# Walking a Nanobody Across DUF488: Swaps and Their Predicted Effects

The target is a DUF488 domain-containing protein from Methanobacteriales, possibly one domain of a longer chain: MQTGENLGDNIVYTVGHSNIELKKFIKLLKLHKVRSLVDVRSAPYSKYVPQFNKKDLELTLENKGVEYIYLGDKIGGKPKDEKYYINGKVQYNLVEETDAFKEGISVLISVAFCKKTVLMCSEENPYSCHRHHLIAQNLLKRGLKVFHLRGDGTLERAMMEDIQLKLF

The starting binder is a nanobody, numbered here sequentially along the chain shown: QVQLVESGGGLVQPGGSLRLSCAASGFTFGILLMNWYRQVPGQGLEWVTSISRRGYTFYADSVKGRFTVSRDNPKSTVSLQMNSLKPEDTGVYYCMAVTRLPKIEAHWGQGTQVTVSS

Folding the sequences together gives this model.
Amino acid sequence: MQTGENLGDNIVYTVGHSNIELKKFIKLLKLHKVRSLVDVRSAPYSKYVPQFNKKDLELTLENKGVEYIYLGDKIGGKPKDEKYYINGKVQYNLVEETDAFKEGISVLISVAFCKKTVLMCSEENPYSCHRHHLIAQNLLKRGLKVFHLRGDGTLERAMMEDIQLKLF
Amino acid sequence: QVQLVESGGGLVQPGGSLRLSCAASGFTFGILLMNWYRQVPGQGLEWVTSISRRGYTFYADSVKGRFTVSRDNPKSTVSLQMNSLKPEDTGVYYCMAVTRLPKIEAHWGQGTQVTVSS
């Protein structure tokens, strides 16, 4: 078979920007040769970390040869509709069943097959963020590999959560 | 301009087979990912399978081993071979293409009905 695609090319990376300087963040992306960033923040604006506001981030990334794509409206961790919350806490099992989320996952996967792609949220710690508990879990269910890019530049492979442990 | 047209749906008995096609036209840039979704009335969409530009295939657990997605690049079509069909496979099947320009976008077909019933 002459056109077999490399199964190892089905990888998505994740990162949290935290409150670091934009230059340090860009250096982290360049270390791993990232060519596309998918912003999955429901609210891509903050007065506390303005260096990561969508407008400025998009311009800076594009000037550095990294494509910026916003998907926070489809696969963000804080949906607007209150029906997805119990006691103020988002219910990922409800969000992942929405048509918007399912479509957004397919869009994210297609970007990753084109270019080395990182999805980005705010939290540096993936295990406290929807990027691990919602997005990564759904990518793994579709058969992709997911790696969390940590602030020290290392990669951690995301694993499917144990259903028993997740319930507790 | 950009158009996706599904065909091949119909009524089939449990255990039977159908082959769906999705014909793509008006795409001046390559389709990055072609997807099949299905919808049971009163429920949301269910992702069924995807095929990438490079030929990677992905299947929902509920259809693995029974469904096969394939591409025919010269004809600009994607096909879904559905074997060992079950009543729970009943639904409207949509193809969806993700394209690059002017920005990353999803494009949906109008759907084709599949009914699996005695």

The structures and the binding effects described here were all computed, not measured, and would need experiments to confirm them.

## N35Q and R54Y

The starting nanobody served as the first baseline. This candidate carried two swaps. In CDR1, binder N35 made only slight contact with target S106. In CDR2, binder R54 formed a salt bridge with target D9, and R54Y replaced its positive charge with a neutral aromatic ring.

The pair was predicted to impair binding severely, so the baseline stayed as it was. The model could not place the altered binder with confidence, leaving no reliable new contacts to read. Losing the charge opposite D9 may have contributed, but the two swaps were not separated.

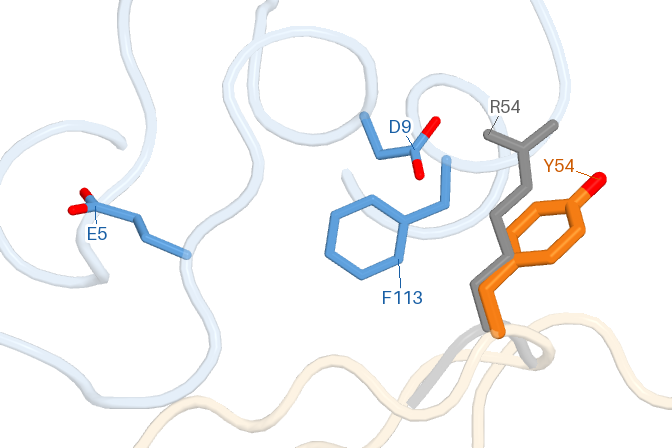
Close-up of R54Y, with the old side chain in gray, the new one in orange and target residues E5, D9 and F113 in blue. Throughout, dashed lines are the polar contacts of just the one model drawn; the discussion ignores those that don't recur across predictions.

## L33R and I104L

Binder L33, in CDR1, nestled against target S106, I109, S110 and F113. Binder I104, in CDR3, sat against target I69, V107 and V111. L33R brought in a long, charged side chain, while I104L exchanged one apolar side chain for another of similar size.

The modelled interface deteriorated greatly, and the baseline was kept. Again, the binder had no dependable placement. A positive charge facing apolar I109 and F113 is a plausible cause, though the pairing leaves I104L's share unknown.

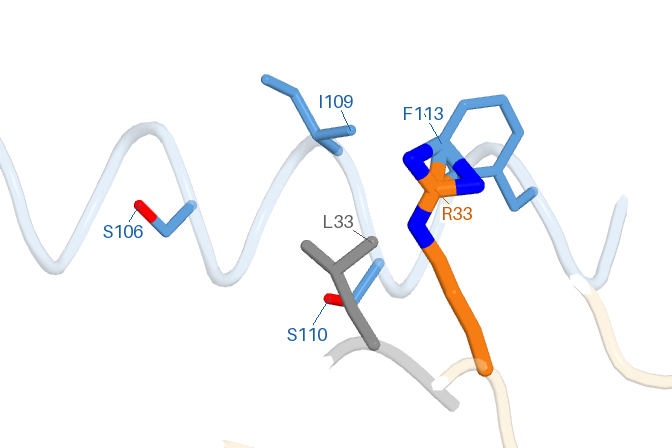
Close-up of L33R beside target residues S106, I109, S110 and F113.

## V98I

Binder V98, in CDR3, lay against target V107 and S110. V98I kept the side chain apolar and made it slightly larger.

This candidate was a poorer predicted binder, by a plain margin, and was not carried forward. I98 still met V107 and S110, but the salt bridge between binder R54 and target D9 disappeared from the model. The extra bulk may have disturbed the fit, although the direct contacts alone do not show how.

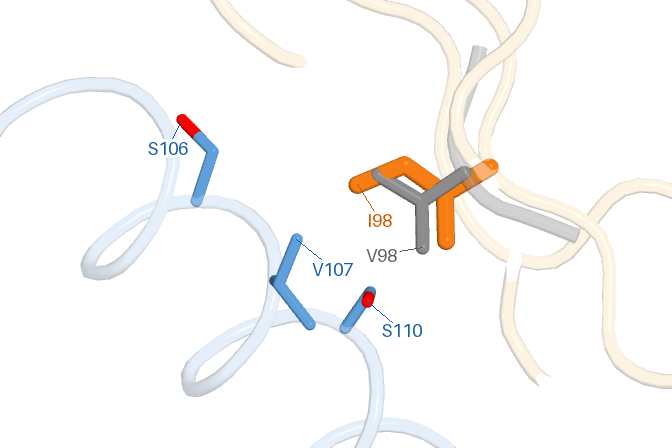
Close-up of V98I with target residues S106, V107 and S110.

## L33Y

This candidate returned to binder L33 with a single swap. The baseline leucine still rested against target S106, I109, S110 and F113; L33Y offered a larger aromatic side chain with a polar hydroxyl.

Predicted binding was sharply reduced, and the baseline remained in place. The model gave no trustworthy position for Y33, so its contacts cannot be described. The added size, the added polarity or both may have suited this mostly apolar spot badly.

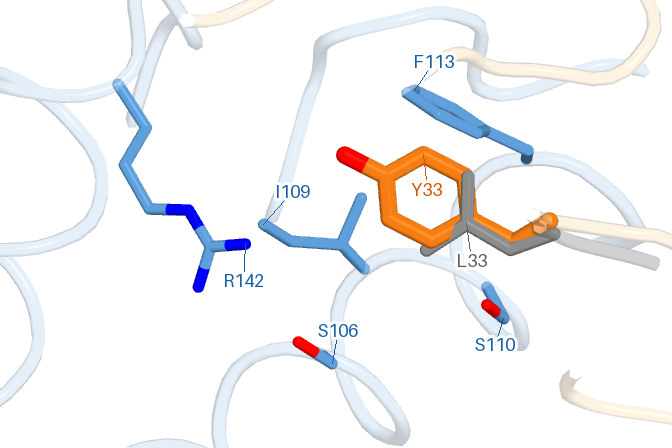
Close-up of L33Y near target residues S106, I109, S110, F113 and R142.

## R54K and Y56R

Both swaps fell in CDR2. Binder R54 held its salt bridge with target D9, and binder Y56 leaned on target D9 and F113. R54K preserved the positive charge, while Y56R traded an aromatic ring for a second one.

Predicted binding was improved, and this candidate became the new baseline, with K54 and R56. In the new model, K54 grazed target N6 and D9, and R56 made light contact with D9 and N10. These weaker-looking contacts do not explain the gain, nor can it be assigned to either swap.

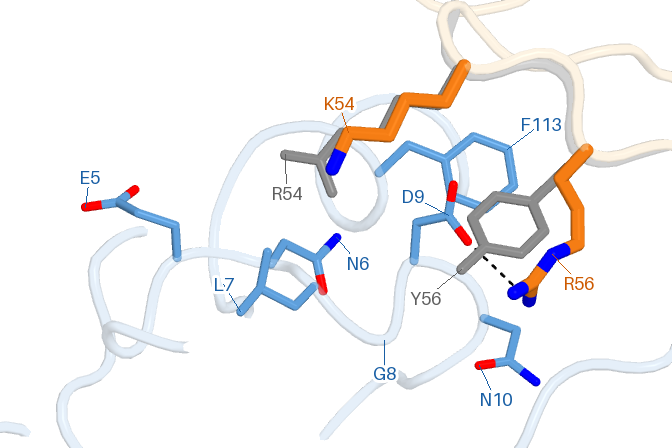
Close-up of R54K and Y56R with target residues E5, N6, L7, G8, D9, N10 and F113.

## R100V

Binder R100, in CDR3, formed a salt bridge with target E67 and lay against C114, while sitting near the like-charged K115. R100V removed the charge and left a short apolar side chain.

The swap was expected to reduce affinity by a large margin, and the baseline was retained. No confident arrangement emerged for V100. The likeliest reason is the lost attraction to E67, which apparently mattered more than any relief from K115's repulsion.

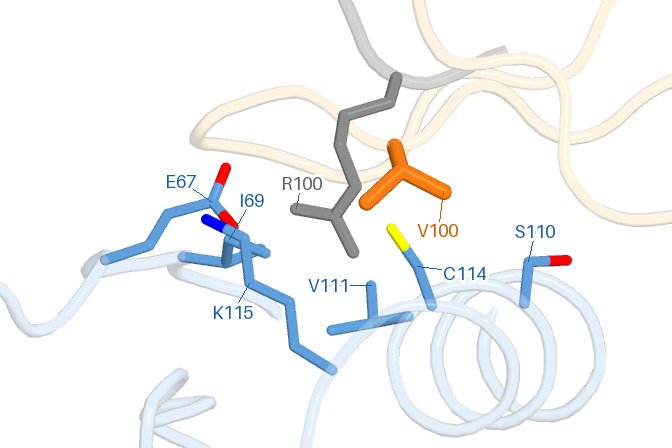
Close-up of R100V, with the variant laid onto the earlier design's pose, and target residues E67, I69, S110, V111, C114 and K115.

## S52L

Binder S52, in CDR2, was a small residue resting on target F113. S52L put a much larger apolar side chain there.

The modelled interface deteriorated markedly, so the baseline kept its serine. L52 only skimmed target N6, F113 and C114. Elsewhere, binder L32 lost S110, L33 lost S106 and F58 lost L144. The larger side chain probably crowded a tight spot and disturbed its neighbors.

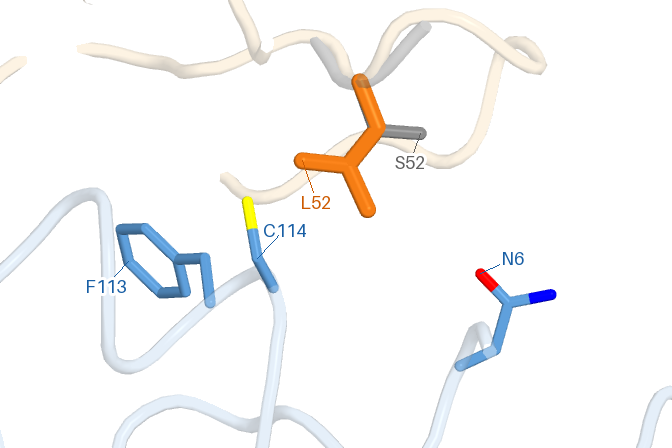
Close-up of S52L, with the old binder laid onto the new pose, and target residues N6, F113 and C114.

## I104V and A106D

Two CDR3 positions changed together. In the current baseline, binder I104 sat against target V107 and V111, and binder A106 rested on target E103. I104V trimmed an apolar side chain; A106D introduced a negative charge.

This was a far poorer predicted binder, and neither swap was kept. The model did not settle on a credible placement. Repulsion between D106 and the negatively charged E103 is a reasonable suspicion, but the candidate does not isolate it from I104V.

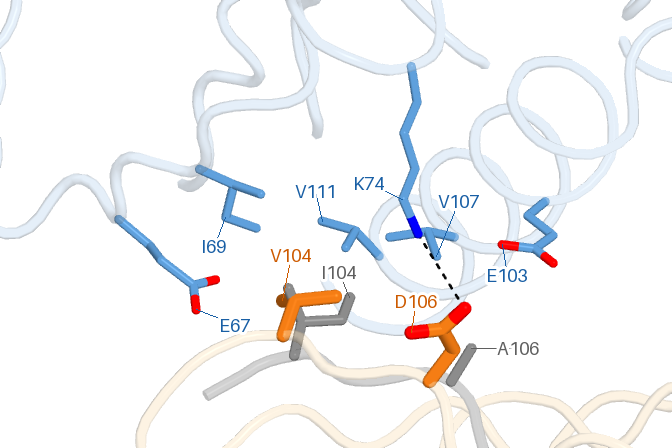
Close-up of I104V and A106D with target residues E67, I69, K74, E103, V107 and V111.

## R53K and R56I

In CDR2, binder R53 made a glancing contact with target C114, and binder R56 lightly touched D9 and N10. R53K kept the positive charge, whereas R56I replaced charge with an apolar side chain.

Predicted binding was essentially unchanged, so the baseline stood. K53 had no lasting contact with the target, and I56 brushed E5, N6 and L7 instead. Since the original contacts were slight, there may have been little to lose, though opposing effects could also have cancelled.

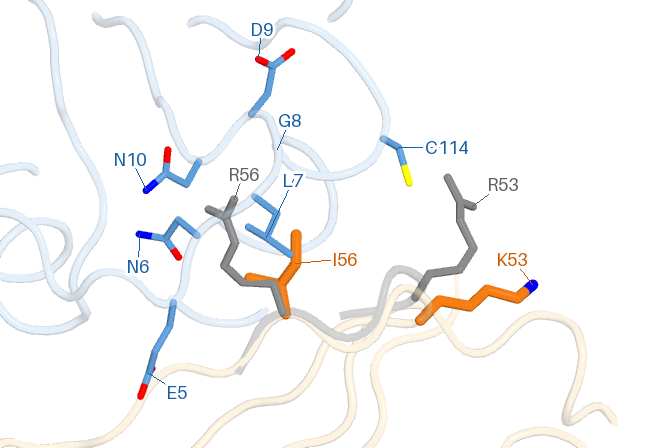
Close-up of R53K and R56I with target residues E5, N6, L7, G8, D9, N10 and C114.

## N35T

Binder N35, in CDR1, made slight contact with target S106. N35T substituted a smaller polar side chain.

The swap was predicted to impair binding by a plain margin, and N35 stayed in the baseline. T35 touched S110 faintly, and the whole binder shifted on the target. L33 lost its contacts with S106 and F113, and R100 lost C114. The change in size may have loosened the local fit, since N35's own contact was too small to account for the result.

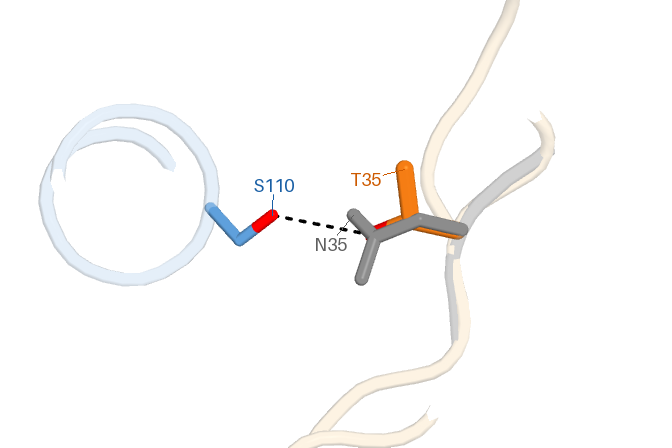
Close-up of N35T, with the old binder laid onto the new pose, and target residue S110.

## F58W and R100T

Binder F58, in CDR2, lay against target N10, F113, G143 and L144. Binder R100, in CDR3, still had its salt bridge with target E67, its contact with C114 and the like-charged K115 nearby. F58W enlarged an aromatic ring, and R100T removed a charge.

Predicted binding was greatly reduced, leaving the baseline unchanged. The binder moved: W58 met only D9 and F113, and T100 found no stable partner. Binder W47 and S50 gained F113, and M96 gained S106, but L32 lost S110, L33 lost S106, and Y37 lost its hydrogen bond to K102's backbone. The missing charge opposite E67 probably hurt, although W58's part remains unresolved.

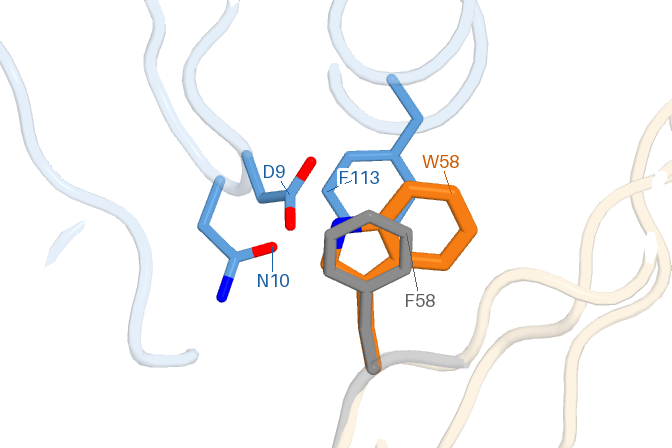
Close-up of F58W, with the old binder laid onto the new pose, and target residues D9, N10 and F113.

## A106V

Binder A106, in CDR3, rested on target E103. A106V made this small apolar side chain somewhat larger without adding charge.

The modelled interface improved, and V106 entered the new baseline. V106 remained against E103, while binder L33 gained contact with I109 and R100 lost its contact with C114. The larger apolar surface may have filled the space better, a modest inference given that its direct partner did not change.

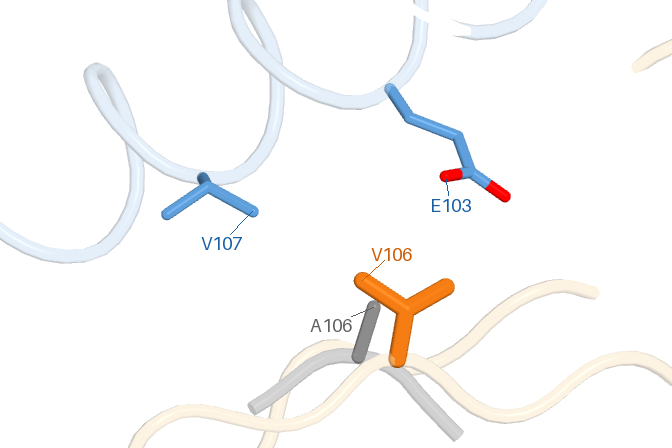
Close-up of A106V with target residues E103 and V107.

## L33H and V106N

Binder L33 sat against target S106, I109, S110 and F113, while the newly adopted V106 rested on E103. L33H and V106N replaced both apolar side chains with polar ones.

The pair was expected to reduce affinity severely, and the baseline was left alone. Neither new residue had a reliably modelled position. Polar H33 probably suited the surface around I109 and F113 poorly, but the contribution of N106 cannot be separated.

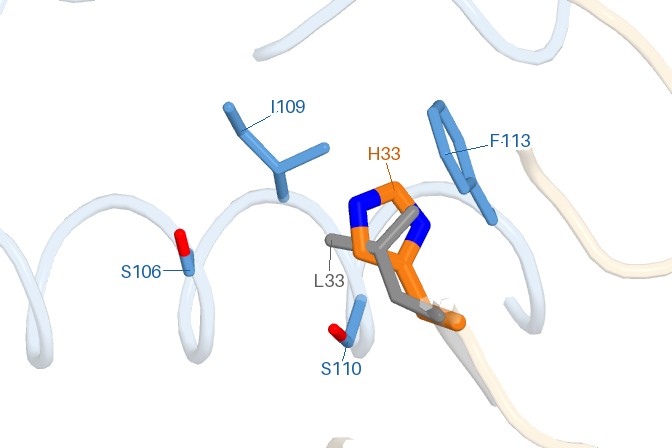
Close-up of L33H, with the variant laid onto the earlier design's pose, and target residues S106, I109, S110 and F113.

## M96N

Binder M96, in CDR3, had only light contact with target E103 and S106. M96N exchanged its long, apolar side chain for a shorter, polar one.

This single swap made a much poorer predicted binder, and M96 was retained. N96 had no steady contact with the target. Binder I104 gained I69, while L45 lost its packing against D99. Methionine's size and apolar character may support the loop, but the slight direct contacts do not explain so large a loss.

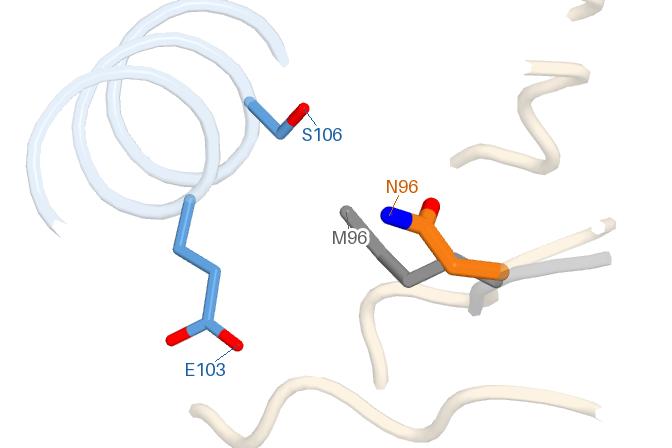
Close-up of M96N with target residues E103 and S106.

## L33M and F58L

Binder L33 contacted target S106, I109, S110 and F113. Binder F58 contacted N10, F113, G143 and L144. L33M introduced a longer, flexible apolar side chain; F58L replaced an aromatic ring with a smaller apolar group.

Predicted binding improved by a large margin, and both swaps joined the new baseline. M33 kept the same four neighbors. L58 met I109, F113 and L144, giving up N10 and G143. Binder R56 gained N6, and I104 gained I69. The smaller L58 may have fitted better against the apolar residues, but this candidate alone could not divide the credit.

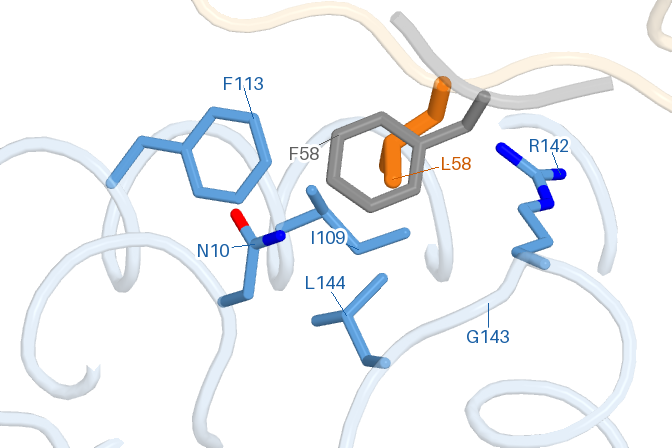
Close-up of F58L with target residues N10, I109, F113, R142, G143 and L144.

## L32M and N35Q

Both swaps were in CDR1. Binder L32 lay against target S110 and C114, and N35 lightly touched S106. L32M retained apolar character, and N35Q lengthened a polar side chain.

Predicted binding was about the same, so the baseline did not change. M32 reached S110, V111 and C114, and Q35 made firmer contact with S106, while binder M33 lost S106. These gains and losses may have offset one another.

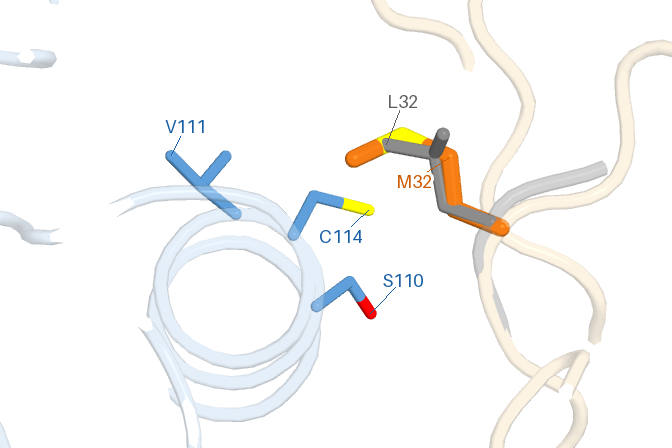
Close-up of L32M with target residues S110, V111 and C114.

## M33L

Binder M33 touched target S106, I109, S110 and F113. M33L restored leucine at this position while leaving L58 and the rest of the baseline intact.

Predicted binding was unchanged in any meaningful way, and M33 was kept. L33 met the same four residues, though L45's backbone hydrogen bond to D99 and R56's contact with N6 were lost. Both side chains are apolar and similar in size, which may explain the tolerance. It also suggests that F58L supplied most of the earlier joint gain.

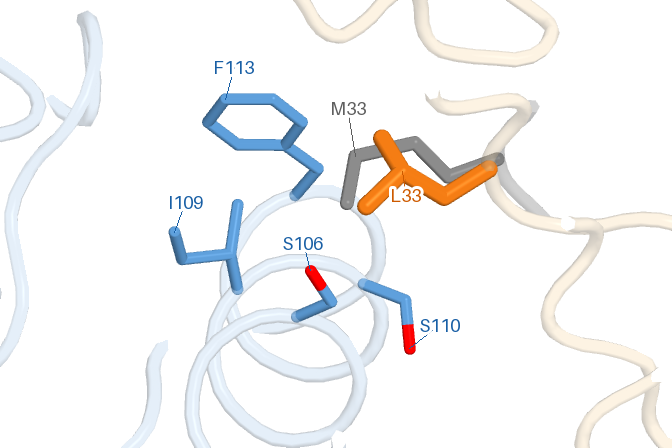
Close-up of M33L with target residues S106, I109, S110 and F113.

## L58P and I104D

Binder L58 sat against target I109, F113 and L144, and binder I104 against I69 and V111. L58P brought in a compact, rigid residue; I104D put a negative charge in an apolar setting.

The candidate was predicted to impair binding severely, and the baseline was preserved. Its placement on the target was not dependable. A charge facing I69 and V111 is a likely problem, but P58 may also have contributed.

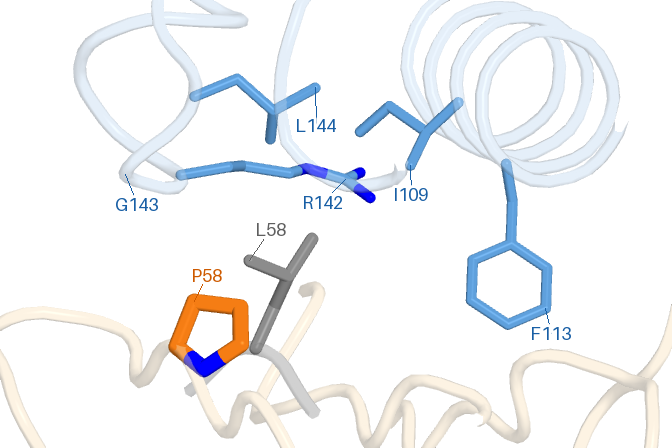
Close-up of L58P with target residues I109, F113, R142, G143 and L144.

## The final design

The overall best was the baseline carrying L33M, R54K, Y56R, F58L and A106V, a far better predicted binder than the starting nanobody: QVQLVESGGGLVQPGGSLRLSCAASGFTFGILMMNWYRQVPGQGLEWVTSISRKGRTLYADSVKGRFTVSRDNPKSTVSLQMNSLKPEDTGVYYCMAVTRLPKIEVHWGQGTQVTVSS

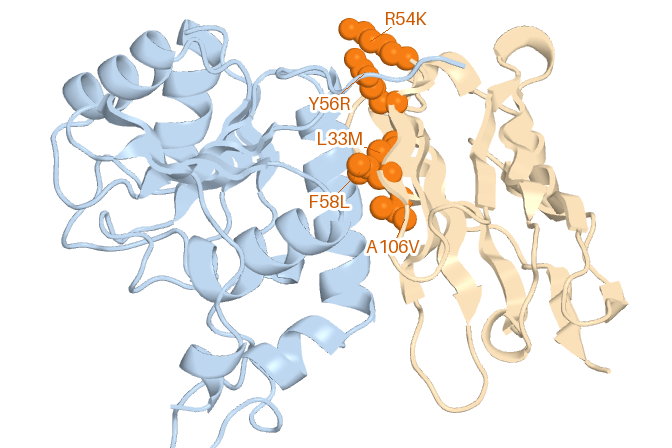
The whole final complex, with the target in pale blue, the binder in pale orange and the side chains that differ from the start as orange spheres.

## What this target wants from a binder

The predictions favor an apolar center flanked by well-placed charges. At binder position 33, leucine and methionine both suited target S106, I109, S110 and F113. Tyrosine alone fared badly, as did arginine and histidine within pairs. At 58, leucine against I109, F113 and L144 appears preferable to phenylalanine; tryptophan and proline failed only in pairs, so their individual costs are uncertain.

In CDR3, R100 opposite E67 is the clearest charge to keep: valine alone was costly, and threonine failed in a pair. V98 was favored over isoleucine, and M96 over asparagine. Valine at 106 beat alanine beside E103, while aspartate and asparagine there failed alongside other swaps. An apolar residue at 104 matches I69 and V111, but every swap there was paired, so its exact preference is unresolved.

In CDR2, small S52 was favored over leucine near F113. K54 and R56 together helped near D9, and the final model gives R56 a salt bridge with it. Still, R56I paired with R53K was neutral, so that charge is not a proven requirement. In CDR1, position 32 tolerated methionine alongside N35Q; N35 itself was favored over threonine, while glutamine's effect varied with its companion swap.

Framework residues Y37, L45, W47 and W108 also contact the target, at K102, S106, D99, R142 and E103, but were never varied. The predictions therefore favor leaving them in place, keeping the center apolar, and avoiding bulk at 52, lost charge at 100 and polar replacements at 33 or 96.